# Editing a minibinder against a bacterial group I intron endonuclease

The target was a bacterial group I intron endonuclease.

Target sequence: MDKRKELKLAYKQTPRPMGVYQIKNQVNGKVFICGSMNLPAFFNSQRFQLNLKSHRNKELQADWDLYGADAFTFDILETVNTEKVAQDDWRKTVSTLEEKWLNDLQPYGDKGYHKQSALAK

Starting binder sequence: SVEDLSEEEKAAIIRELLAALERAVDALVDVLEKGPSEELAREFDRAYEEFERAYVRAVRILYEMPGGEELLARILERPPQPQEVRKELEAQQ

Folding the sequences together gives this model.
């Protein structure tokens, strides 16, 4: 039995929470909200992008550079219960939760790093 | 500048990114399989730094090409940095 192949397969197949998270600037209270099908991987990707000055959200990138990584927290807001939600519905459920948290927190202007969509005006 | 690169040069930069990612994943698996030693941890750090440099060269190309953002998302699903992995293991104690 090839243990290395088993470790690679098990690592890639390990179940991972999906749901909605926030990045919060502890200095000014601004938040960035995002849904993800793989919260730990998305966490890692956000830190990677911000540390390498390549994040698409330019306002978040600027505050990251100004205040430093230690000024920010990464928190899970809500997870999808994958035991009760069919796999075909996971992506839609994550999107619905993301919309809910955007509506609840309204992270626009002084409250966060999101821009109101043209639809929302 | 990305605008000064030929299509062949862009493809080479993306291929280098994918190769660097593969080497970083292999180094991580070595740590997980054999346990963290100073030598294996340094090899993973080096491979991950090479991956970071390749990413910086490639990221603007990926943002501008068709399908590039999807490829970027898959690339960035890779395991956390060695320091974060070590913190995660310690937190489980």
């Amino acid at each position: 039995m090839d243990k290395r192949k088993e470790l690679k397969l098990a690592y890639k197949q390990t179940p991972r929470p999906m749901g909605v998270y926030q990045i919060k600037n502890q200095v000014n209270g601004k938040v960035f909200i995002c849904g993800s099908m793989n919260l730990p991987a998305f966490f890692n990707s956000q830190r990677f992008q911000l540390n390498l000055k390549s994040h698409r959200n330019k306002e978040l990138q600027a505050d990251w550079d100004l205040y430093g990584a230690d000024a920010f927290t990464f928190d899970i807001l809500e997870t999808v219960n994958t035991e009760k939600v069919a796999q075909d519905d996971w992506r839609k459920t994550v999107s619905t939760l993301e919309e809910k948290w955007l509506n609840d927190l309204q992270p626009y202007g002084d409250k966060g790093y999101h821009k109101q969509s043209a639809l929302a005006k | 500048s990305v605008e000064d690169l030929s299509e062949e040069e862009k493809a080479a930069i993306i291929r280098e990114l994918l190769a660097a990612l593969e080497r970083a994943v292999d180094a991580l698996v070595d740590v997980l399989e054999k346990g963290p030693s100073e030598e294996l941890a340094r090899e993973f750090d080096r491979a991950y730094e090479e991956f970071e440099r390749a990413y910086v060269r490639a990221v603007r190309i990926l943002y501008e090409m068709p399908g590039g953002e999807e490829l970027l998302a898959r690339i960035l699903e890779r395991p956390p940095q060695p320091q974060e992995v070590r913190k995660e293991l310690e937190a489980q104690q």

All structures and binding outcomes described here were computational predictions, and none was measured.

## Step 1: V25D

The edit V25D, in the binder's first helix, left predicted binding about the same. Val25 had made no steady contact with the target, whereas aspartate formed a salt bridge with target Lys12. The attraction may have been offset by the cost of drawing charged groups away from water. The starting design remained the parent, the best design so far and the basis for the next edit.

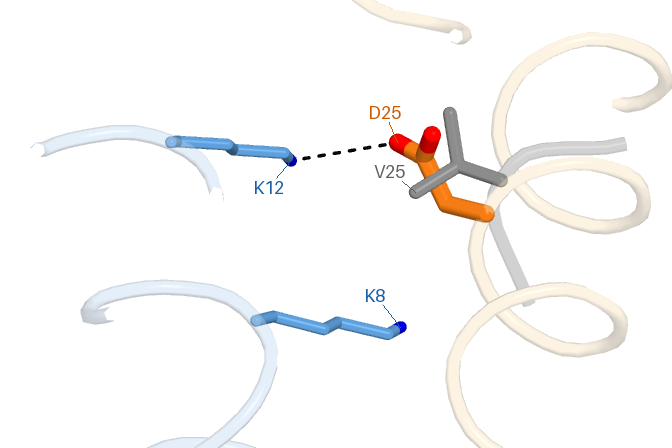
V25D beside target Lys8 and Lys12, with the old side chain in gray, the new one in orange and target residues in blue. Dashes in these pictures mark polar contacts in a single prediction; only those that persist from model to model count as bonds in the text.

## Step 2: F51M, E52Y and P80H

When F51M and E52Y in helix 2 were combined with P80H in a loop, the design ranked far worse. In the parent, Phe51 and Glu52 both rested against target Phe48, Glu52 also reached target Leu52, and Pro80 grazed target Tyr11. The variant could not be placed reliably. A disturbed fit around this hydrophobic patch was plausible, but no single edit could be blamed.

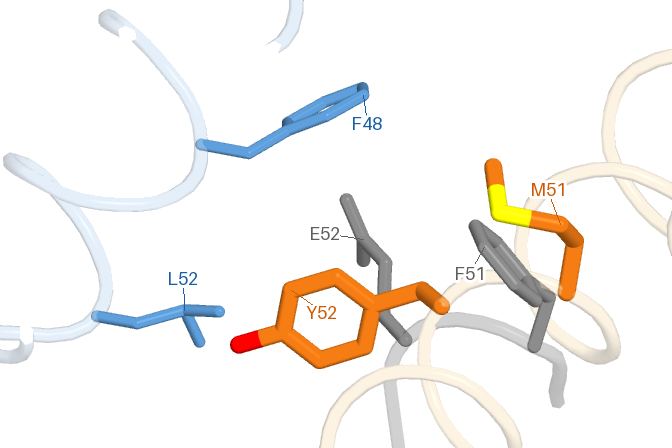
E52Y and F51M beside target Phe48 and Leu52.

## Step 3: E69Q and P79L

Pairing E69Q in helix 3 with P79L in the following loop made predicted binding much weaker. Binder Glu69 had formed a salt bridge with target Arg56, which neutral glutamine could not reproduce, while binder Pro79 had only brushed target Tyr11 and Asn44. No dependable binding mode emerged to show which edit mattered, and the pair was discarded.

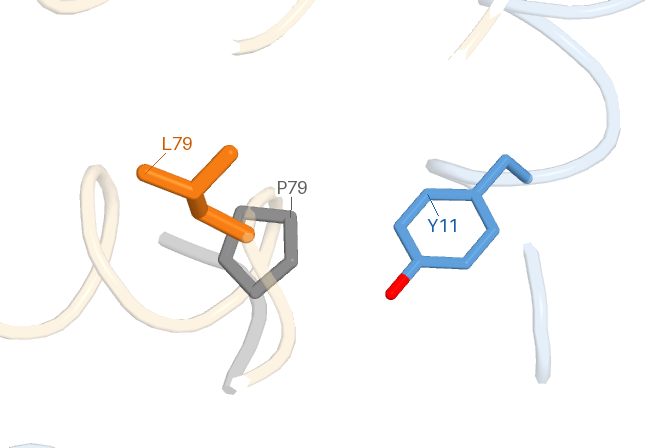
P79L near target Tyr11.

## Step 4: Y55T

With Y55T alone, in helix 2, the modelled interface deteriorated. The parent's Tyr55 lay against target Phe48, Leu52 and Ser54 and hydrogen-bonded to that serine. Threonine was probably too short to cover the same surface in this parent, although the variant's placement was too uncertain to confirm it. Tyrosine was retained.

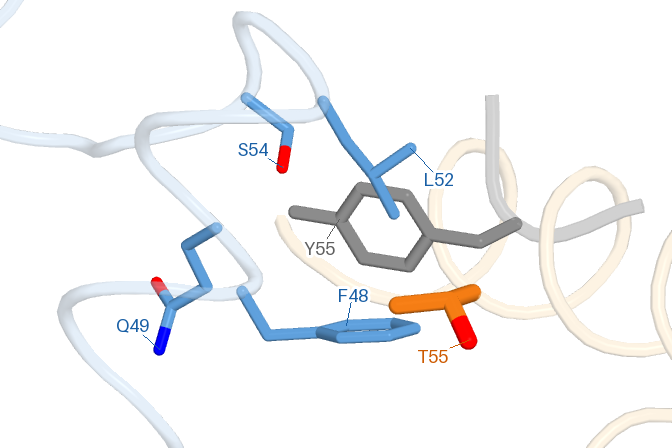
Y55T among target Phe48, Gln49, Leu52 and Ser54.

## Step 5: D30G, E52K and E69I

A variant carrying D30G, E52K and E69I, in helices 1, 2 and 3 respectively, ranked about level with the parent and was not adopted. The salt bridges from binder Asp30 to target Arg4 and from binder Glu69 to target Arg56 gave way to marginal contacts. Binder Lys52 lay against target Phe48 and Leu52 as glutamate had, suggesting that the aliphatic stem served for packing with either charge. Elsewhere, binder Val25 met target Lys8 and binder Gln81 hydrogen-bonded to target Asn44, perhaps offsetting the losses, though binder Arg78 approached the like-charged target Arg16.

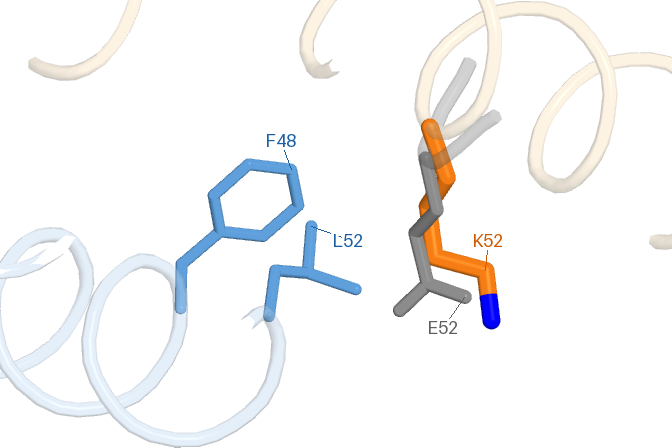
E52K beside target Phe48 and Leu52.

## Step 6: V2D, Y63L and P79L

The loop edits V2D and P79L, together with Y63L in helix 2, caused the modelled interface to deteriorate sharply. Binder Val2 had no stable target contact and Pro79 only glancing ones, but Tyr63 had leaned on target Arg56 and hydrogen-bonded to the backbone of target Ser54. Leucine offered neither the ring nor the hydroxyl. That loss was a possible cause, but the edits came together and yielded no trustworthy pose.

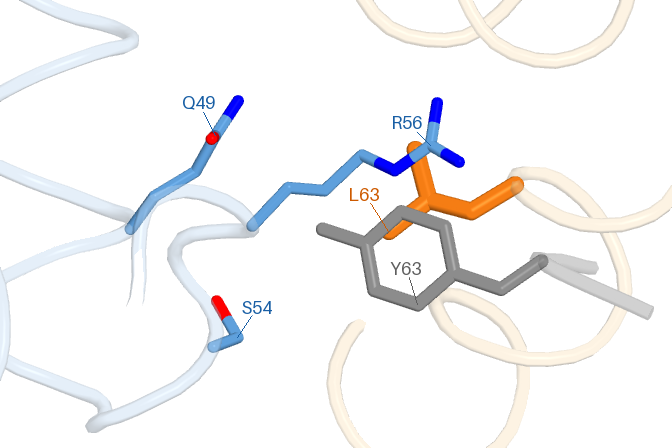
Y63L near target Gln49, Ser54 and Arg56.

## Step 7: L28F, Y63W and R78E

Combining L28F in helix 1, Y63W in helix 2 and R78E in helix 3 strengthened predicted binding, and this variant became the parent. Binder Phe28 kept leucine's contact with target Tyr11, now between aromatic side chains. Binder Trp63 gave up tyrosine's hydrogen bond but still lay against target Arg56, whose flat cationic group suited an indole ring. R78E removed a positive charge from beside target Lys12, leaving a glutamate that skimmed target Tyr11.

Binder Gln81 and Gln83 also gained hydrogen bonds to target Asn44, while helix 2 lost some packing on target Phe48 and Leu52. Either charge relief or the larger rings could have helped.

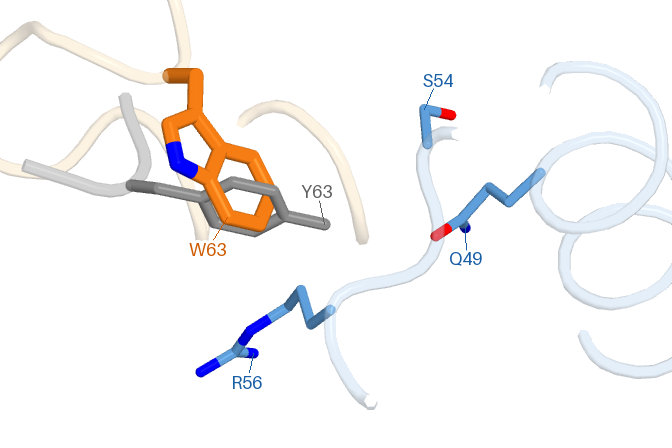
Y63W near target Gln49, Ser54 and Arg56.

## Step 8: V56I

The conservative helix 2 edit V56I made no appreciable difference to the ranking. Isoleucine touched target Phe48 and Leu52 just as valine had, so the added carbon apparently found little extra surface to bury. The parent kept Val56.

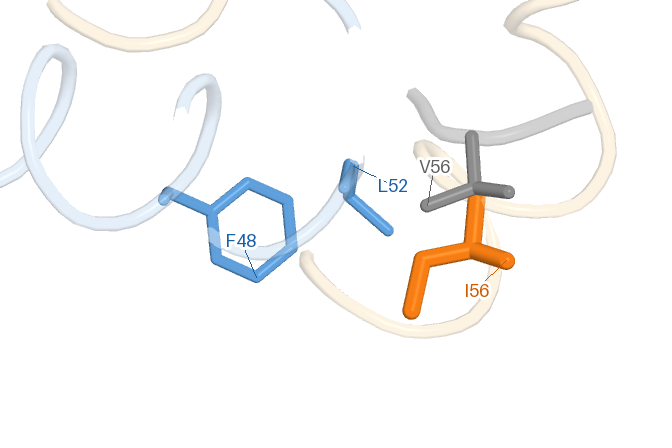
V56I beside target Phe48 and Leu52.

## Step 9: Y55V

After Y55V in helix 2, predicted binding was weaker. Binder Tyr55 had rested on target Phe48, whereas valine made no lasting contact. Binder Leu76 also lost touch with that phenylalanine, and binder Arg60 came near the like-charged target Lys58. Reduced coverage of the target ring may have outweighed the gains, which included a hydrogen bond from binder Glu77 to the backbone of target Met37. The edit was dropped.

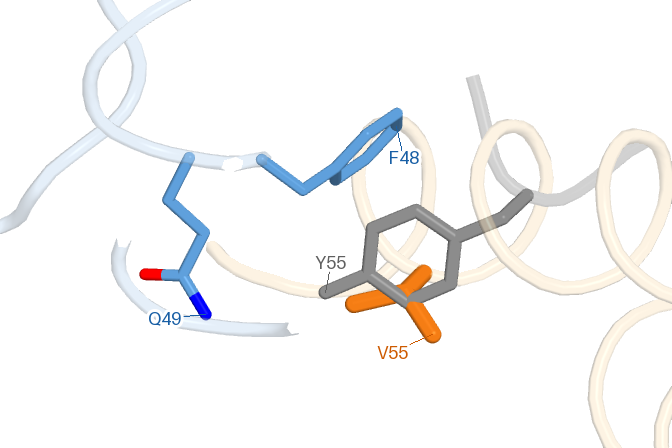
Y55V beside target Phe48 and Gln49.

## Step 10: V25D and E52I

With V25D in helix 1 and E52I in helix 2, the modelled interface improved, and both edits were carried forward. Where binder Val25 had simply touched target Lys8, aspartate added salt bridges to target Lys8 and Lys12 and a hydrogen bond to target Tyr11. Binder Ile52 put a nonpolar side chain in place of glutamate against target Phe48 and also reached target Ser45.

The binder shifted, bringing its Tyr48 onto target Asn44 and Phe48, while its Glu22 and Asp26 lost their salt bridges to target Lys8. Since V25D alone had been neutral in step 1, the gain may have depended on E52I or on the altered parent.

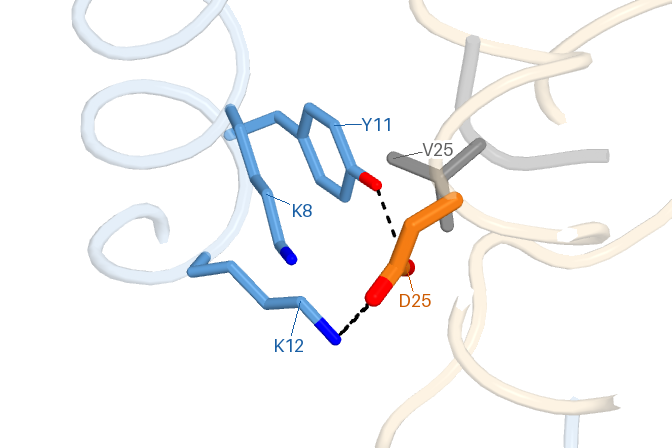
V25D among target Lys8, Tyr11 and Lys12.

## Step 11: Q83S

Predicted binding was essentially unchanged by Q83S in helix 4. Binder Gln83 had hydrogen-bonded to target Asn44, while the shorter serine scarcely reached target Pro40 and Asn44. That bond therefore seemed to contribute little in this parent, which was retained.

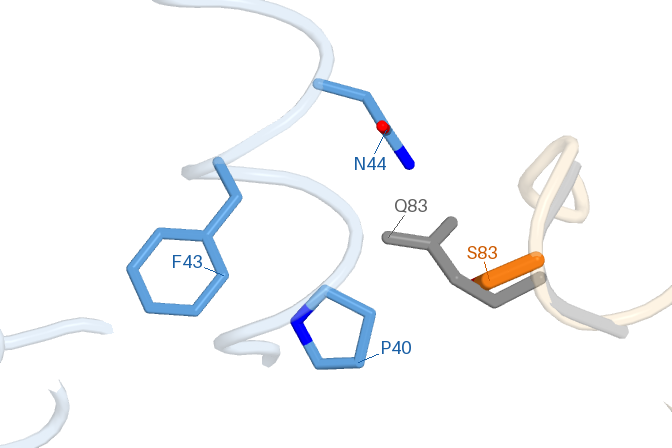
Q83S near target Pro40, Phe43 and Asn44.

## Step 12: I52K and P79L

The design with I52K in helix 2 and P79L in the loop after helix 3 ranked better and replaced the parent. Binder Lys52 lay along target Phe48 and Leu52, where isoleucine had met target Ser45 and Phe48. Binder Pro79 had only grazed target Lys12, but in the rearranged complex leucine reached target Phe48, a suitable hydrophobic partner.

Binder Phe51 and Tyr55 returned to that ring, while binder Asp25 lost its bonds to target Tyr11 and Lys12. Fuller enclosure of the ring might explain the gain, though neither edit was isolated. P79L had featured in the much poorer variants of steps 3 and 6, so its company evidently mattered.

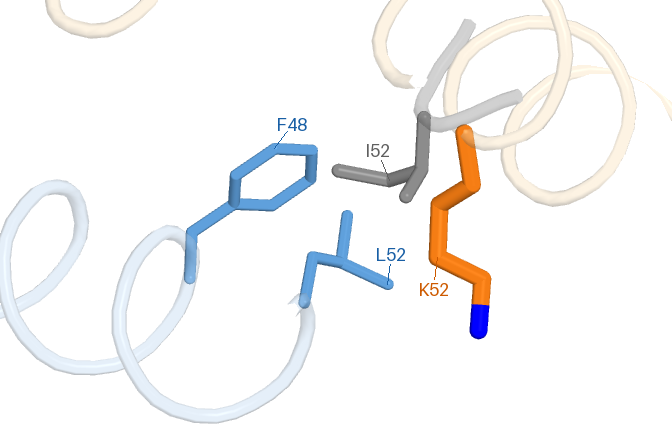
I52K beside target Phe48 and Leu52, with the old binder superimposed on the new pose.

## Step 13: W63L

The single edit W63L in helix 2 greatly weakened predicted binding. Binder Trp63 had covered target Ser54 and Arg56, and leucine held no steady contact with the target. This suggested that the position needed the reach and flat face of an aromatic ring, consistent with step 6. Tryptophan stayed.

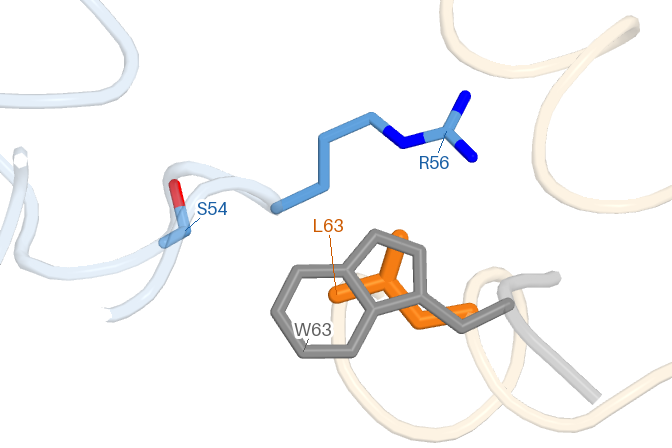
W63L beside target Ser54 and Arg56.

## Step 14: Y55T

When Y55T was made in helix 2 of the current parent, the modelled interface improved, and the edit was kept. Threonine preserved the contact with target Phe48 but surrendered tyrosine's contacts with target Leu52 and Ser54, including the hydrogen bond. The binder settled differently: its Asp25 switched its salt bridge from target Lys8 to Lys12, its Asp26 paired with target Lys8 again, and its Val29 reached target Leu7.

The same edit had ranked worse in step 4. The intervening edits may have allowed a smaller side chain to support a pose that the starting design could not adopt.

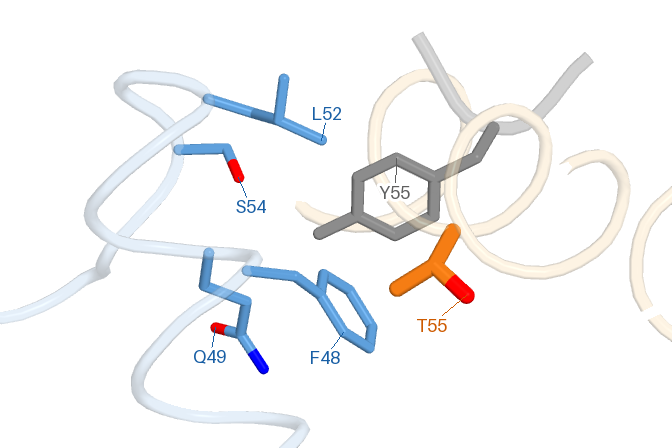
Y55T among target Phe48, Gln49, Leu52 and Ser54.

## Step 15: E33D, K52F and E77L

Introducing E33D, K52F and E77L in helices 1, 2 and 3 produced a design that ranked far worse. Binder Glu33 had lain against target Arg4 and Leu7, pairing with the arginine, and binder Lys52 had rested on target Phe48. Binder Glu77 had touched target Met37, made a backbone hydrogen bond with target Asn38 and formed a salt bridge with target Arg91. Shortening one acid, removing another or crowding the hydrophobic patch could each have hurt, but the variant had no reliable pose to distinguish them.

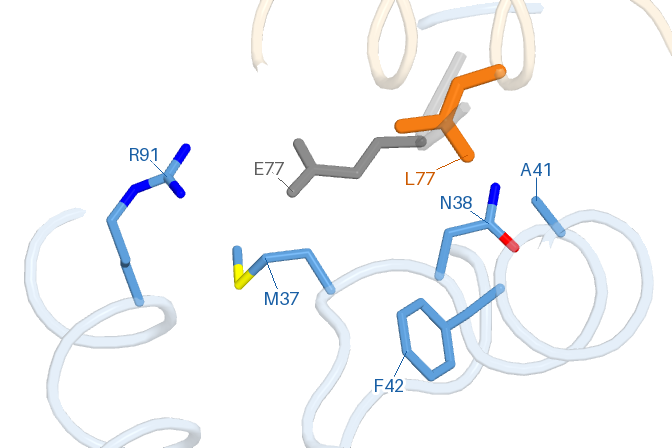
E77L among target Met37, Asn38, Ala41, Phe42 and Arg91.

## Step 16: Y48F

Removing a hydroxyl from helix 2 through Y48F weakened predicted binding. Binder Tyr48 had made only faint contact with target Asn44 and Phe48, and its replacement made none consistently. Farther away, binder Gln83 lost its hydrogen bond to target Asn44 and binder Glu84 lost its hydrogen bond and packing with target Tyr11, which binder Asp25 and Leu32 engaged instead. The local contacts did not explain the outcome, though a looser helix 4 might have. The parent was unchanged.

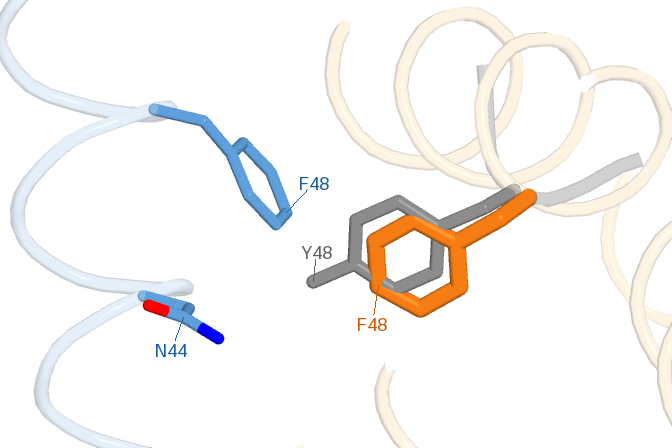
Binder edit Y48F beside target Asn44 and Phe48.

## Step 17: E69Q and E77T

The helix 3 edits E69Q and E77T made the modelled interface deteriorate severely. They neutralized the binder's salt-bridge partners for target Arg56 and Arg91 respectively, and no convincing placement remained. Glu69 had been replaced without net cost in step 5, hinting that binder Glu77 mattered more, but E69Q had also been part of the large decline in step 3.

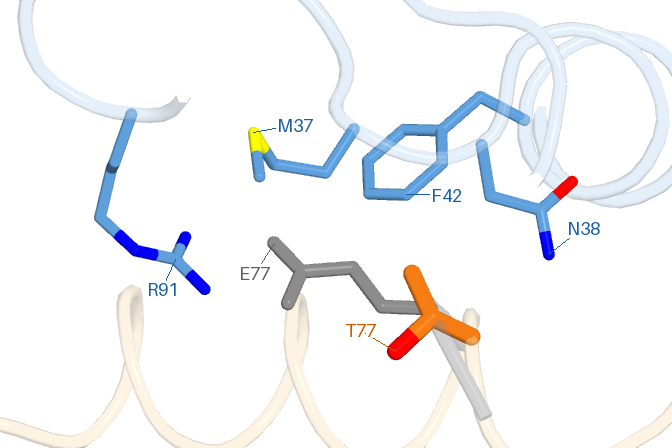
E77T near target Met37, Asn38, Phe42 and Arg91, with the variant superimposed on the parent's pose.

## Step 18: A73L

With A73L in helix 3, the design ranked worse and was set aside. Binder Ala73 had sat against target Phe42, yet the larger leucine kept no stable contact. The helix probably approached closely enough there to suit a methyl group better than a branched chain.

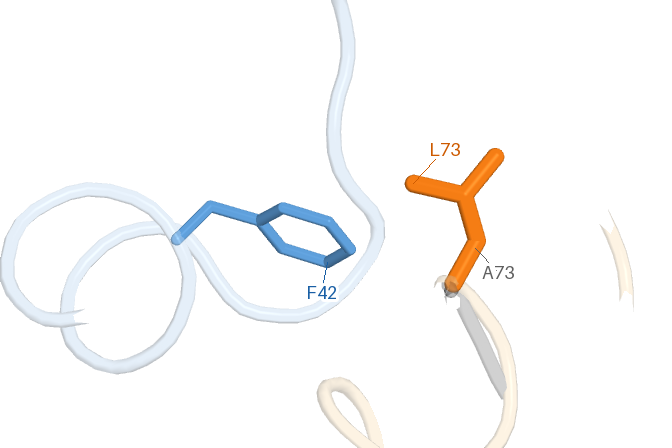
A73L beside target Phe42.

## Step 19: T55M and E84M

Placing methionines in helices 2 and 4, through T55M and E84M, left predicted binding far weaker. Binder Thr55 had touched target Phe48, while binder Glu84 had packed against and hydrogen-bonded to target Tyr11 and paired with target Arg16. Methionine could not replace those polar interactions, and extra length at position 55 may have disturbed the fit. The variant's position was too uncertain to separate these explanations, and neither edit was kept.

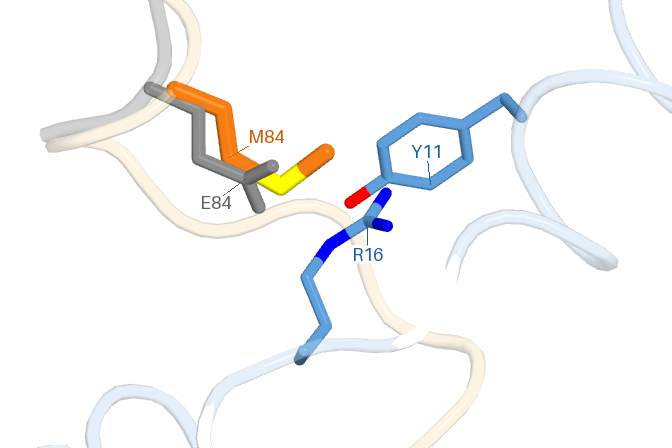
E84M near target Tyr11 and Arg16, with the variant superimposed on the parent's pose.

## The resulting design

The best design was that of step 14, which carried V25D, L28F, E52K, Y55T, Y63W, R78E and P79L relative to the start. It ranked far better than the starting design, and its interface was predicted with confidence.

Final binder sequence: SVEDLSEEEKAAIIRELLAALERADDAFVDVLEKGPSEELAREFDRAYEEFKRATVRAVRILWEMPGGEELLARILEELPQPQEVRKELEAQQ

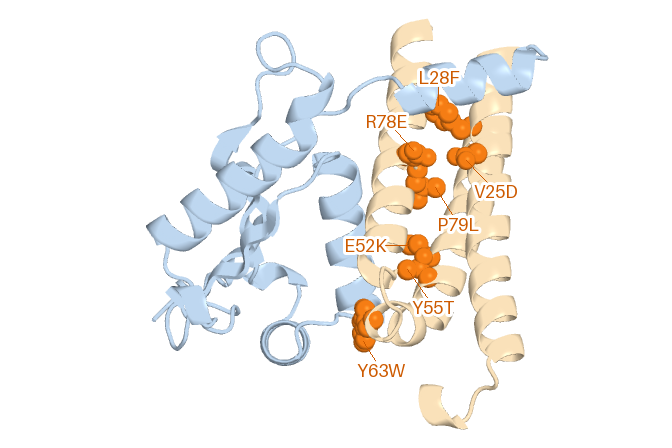
The whole final complex, with the target in pale blue, the binder in pale orange and side chains that differ from the start as orange spheres.

## What the predictions favored

The predictions favored acidic side chains opposite the target's basic residues. Binder Asp25, Asp26, Asp30 and Glu33 faced target Lys12, Lys8 and Arg4, with binder Phe28 and Val29 supplying nonpolar packing alongside. Binder Glu69, Glu77, Glu78 and Glu84 paired with target Arg56, Arg91, Lys12 and Arg16 respectively, and the amides of binder Gln81 and Gln83 hydrogen-bonded to target Asn44.

Around target Phe48 and Leu52, fit seemed to matter more than bulk. Binder Phe51, Lys52, Thr55 and Val56 covered this patch, and the preference between tyrosine and threonine at position 55 depended on the parent. Single edits gave the clearest guidance for the binder: a large aromatic residue at 63 against target Arg56, a small one at 73 against target Phe42, and tyrosine over phenylalanine at 48.

The predictions argued against leucine at binder positions 63 or 73 and, in the parent tested, valine at 55. They also disfavored removing the acids at 77 and 84, although that evidence came only from combined edits.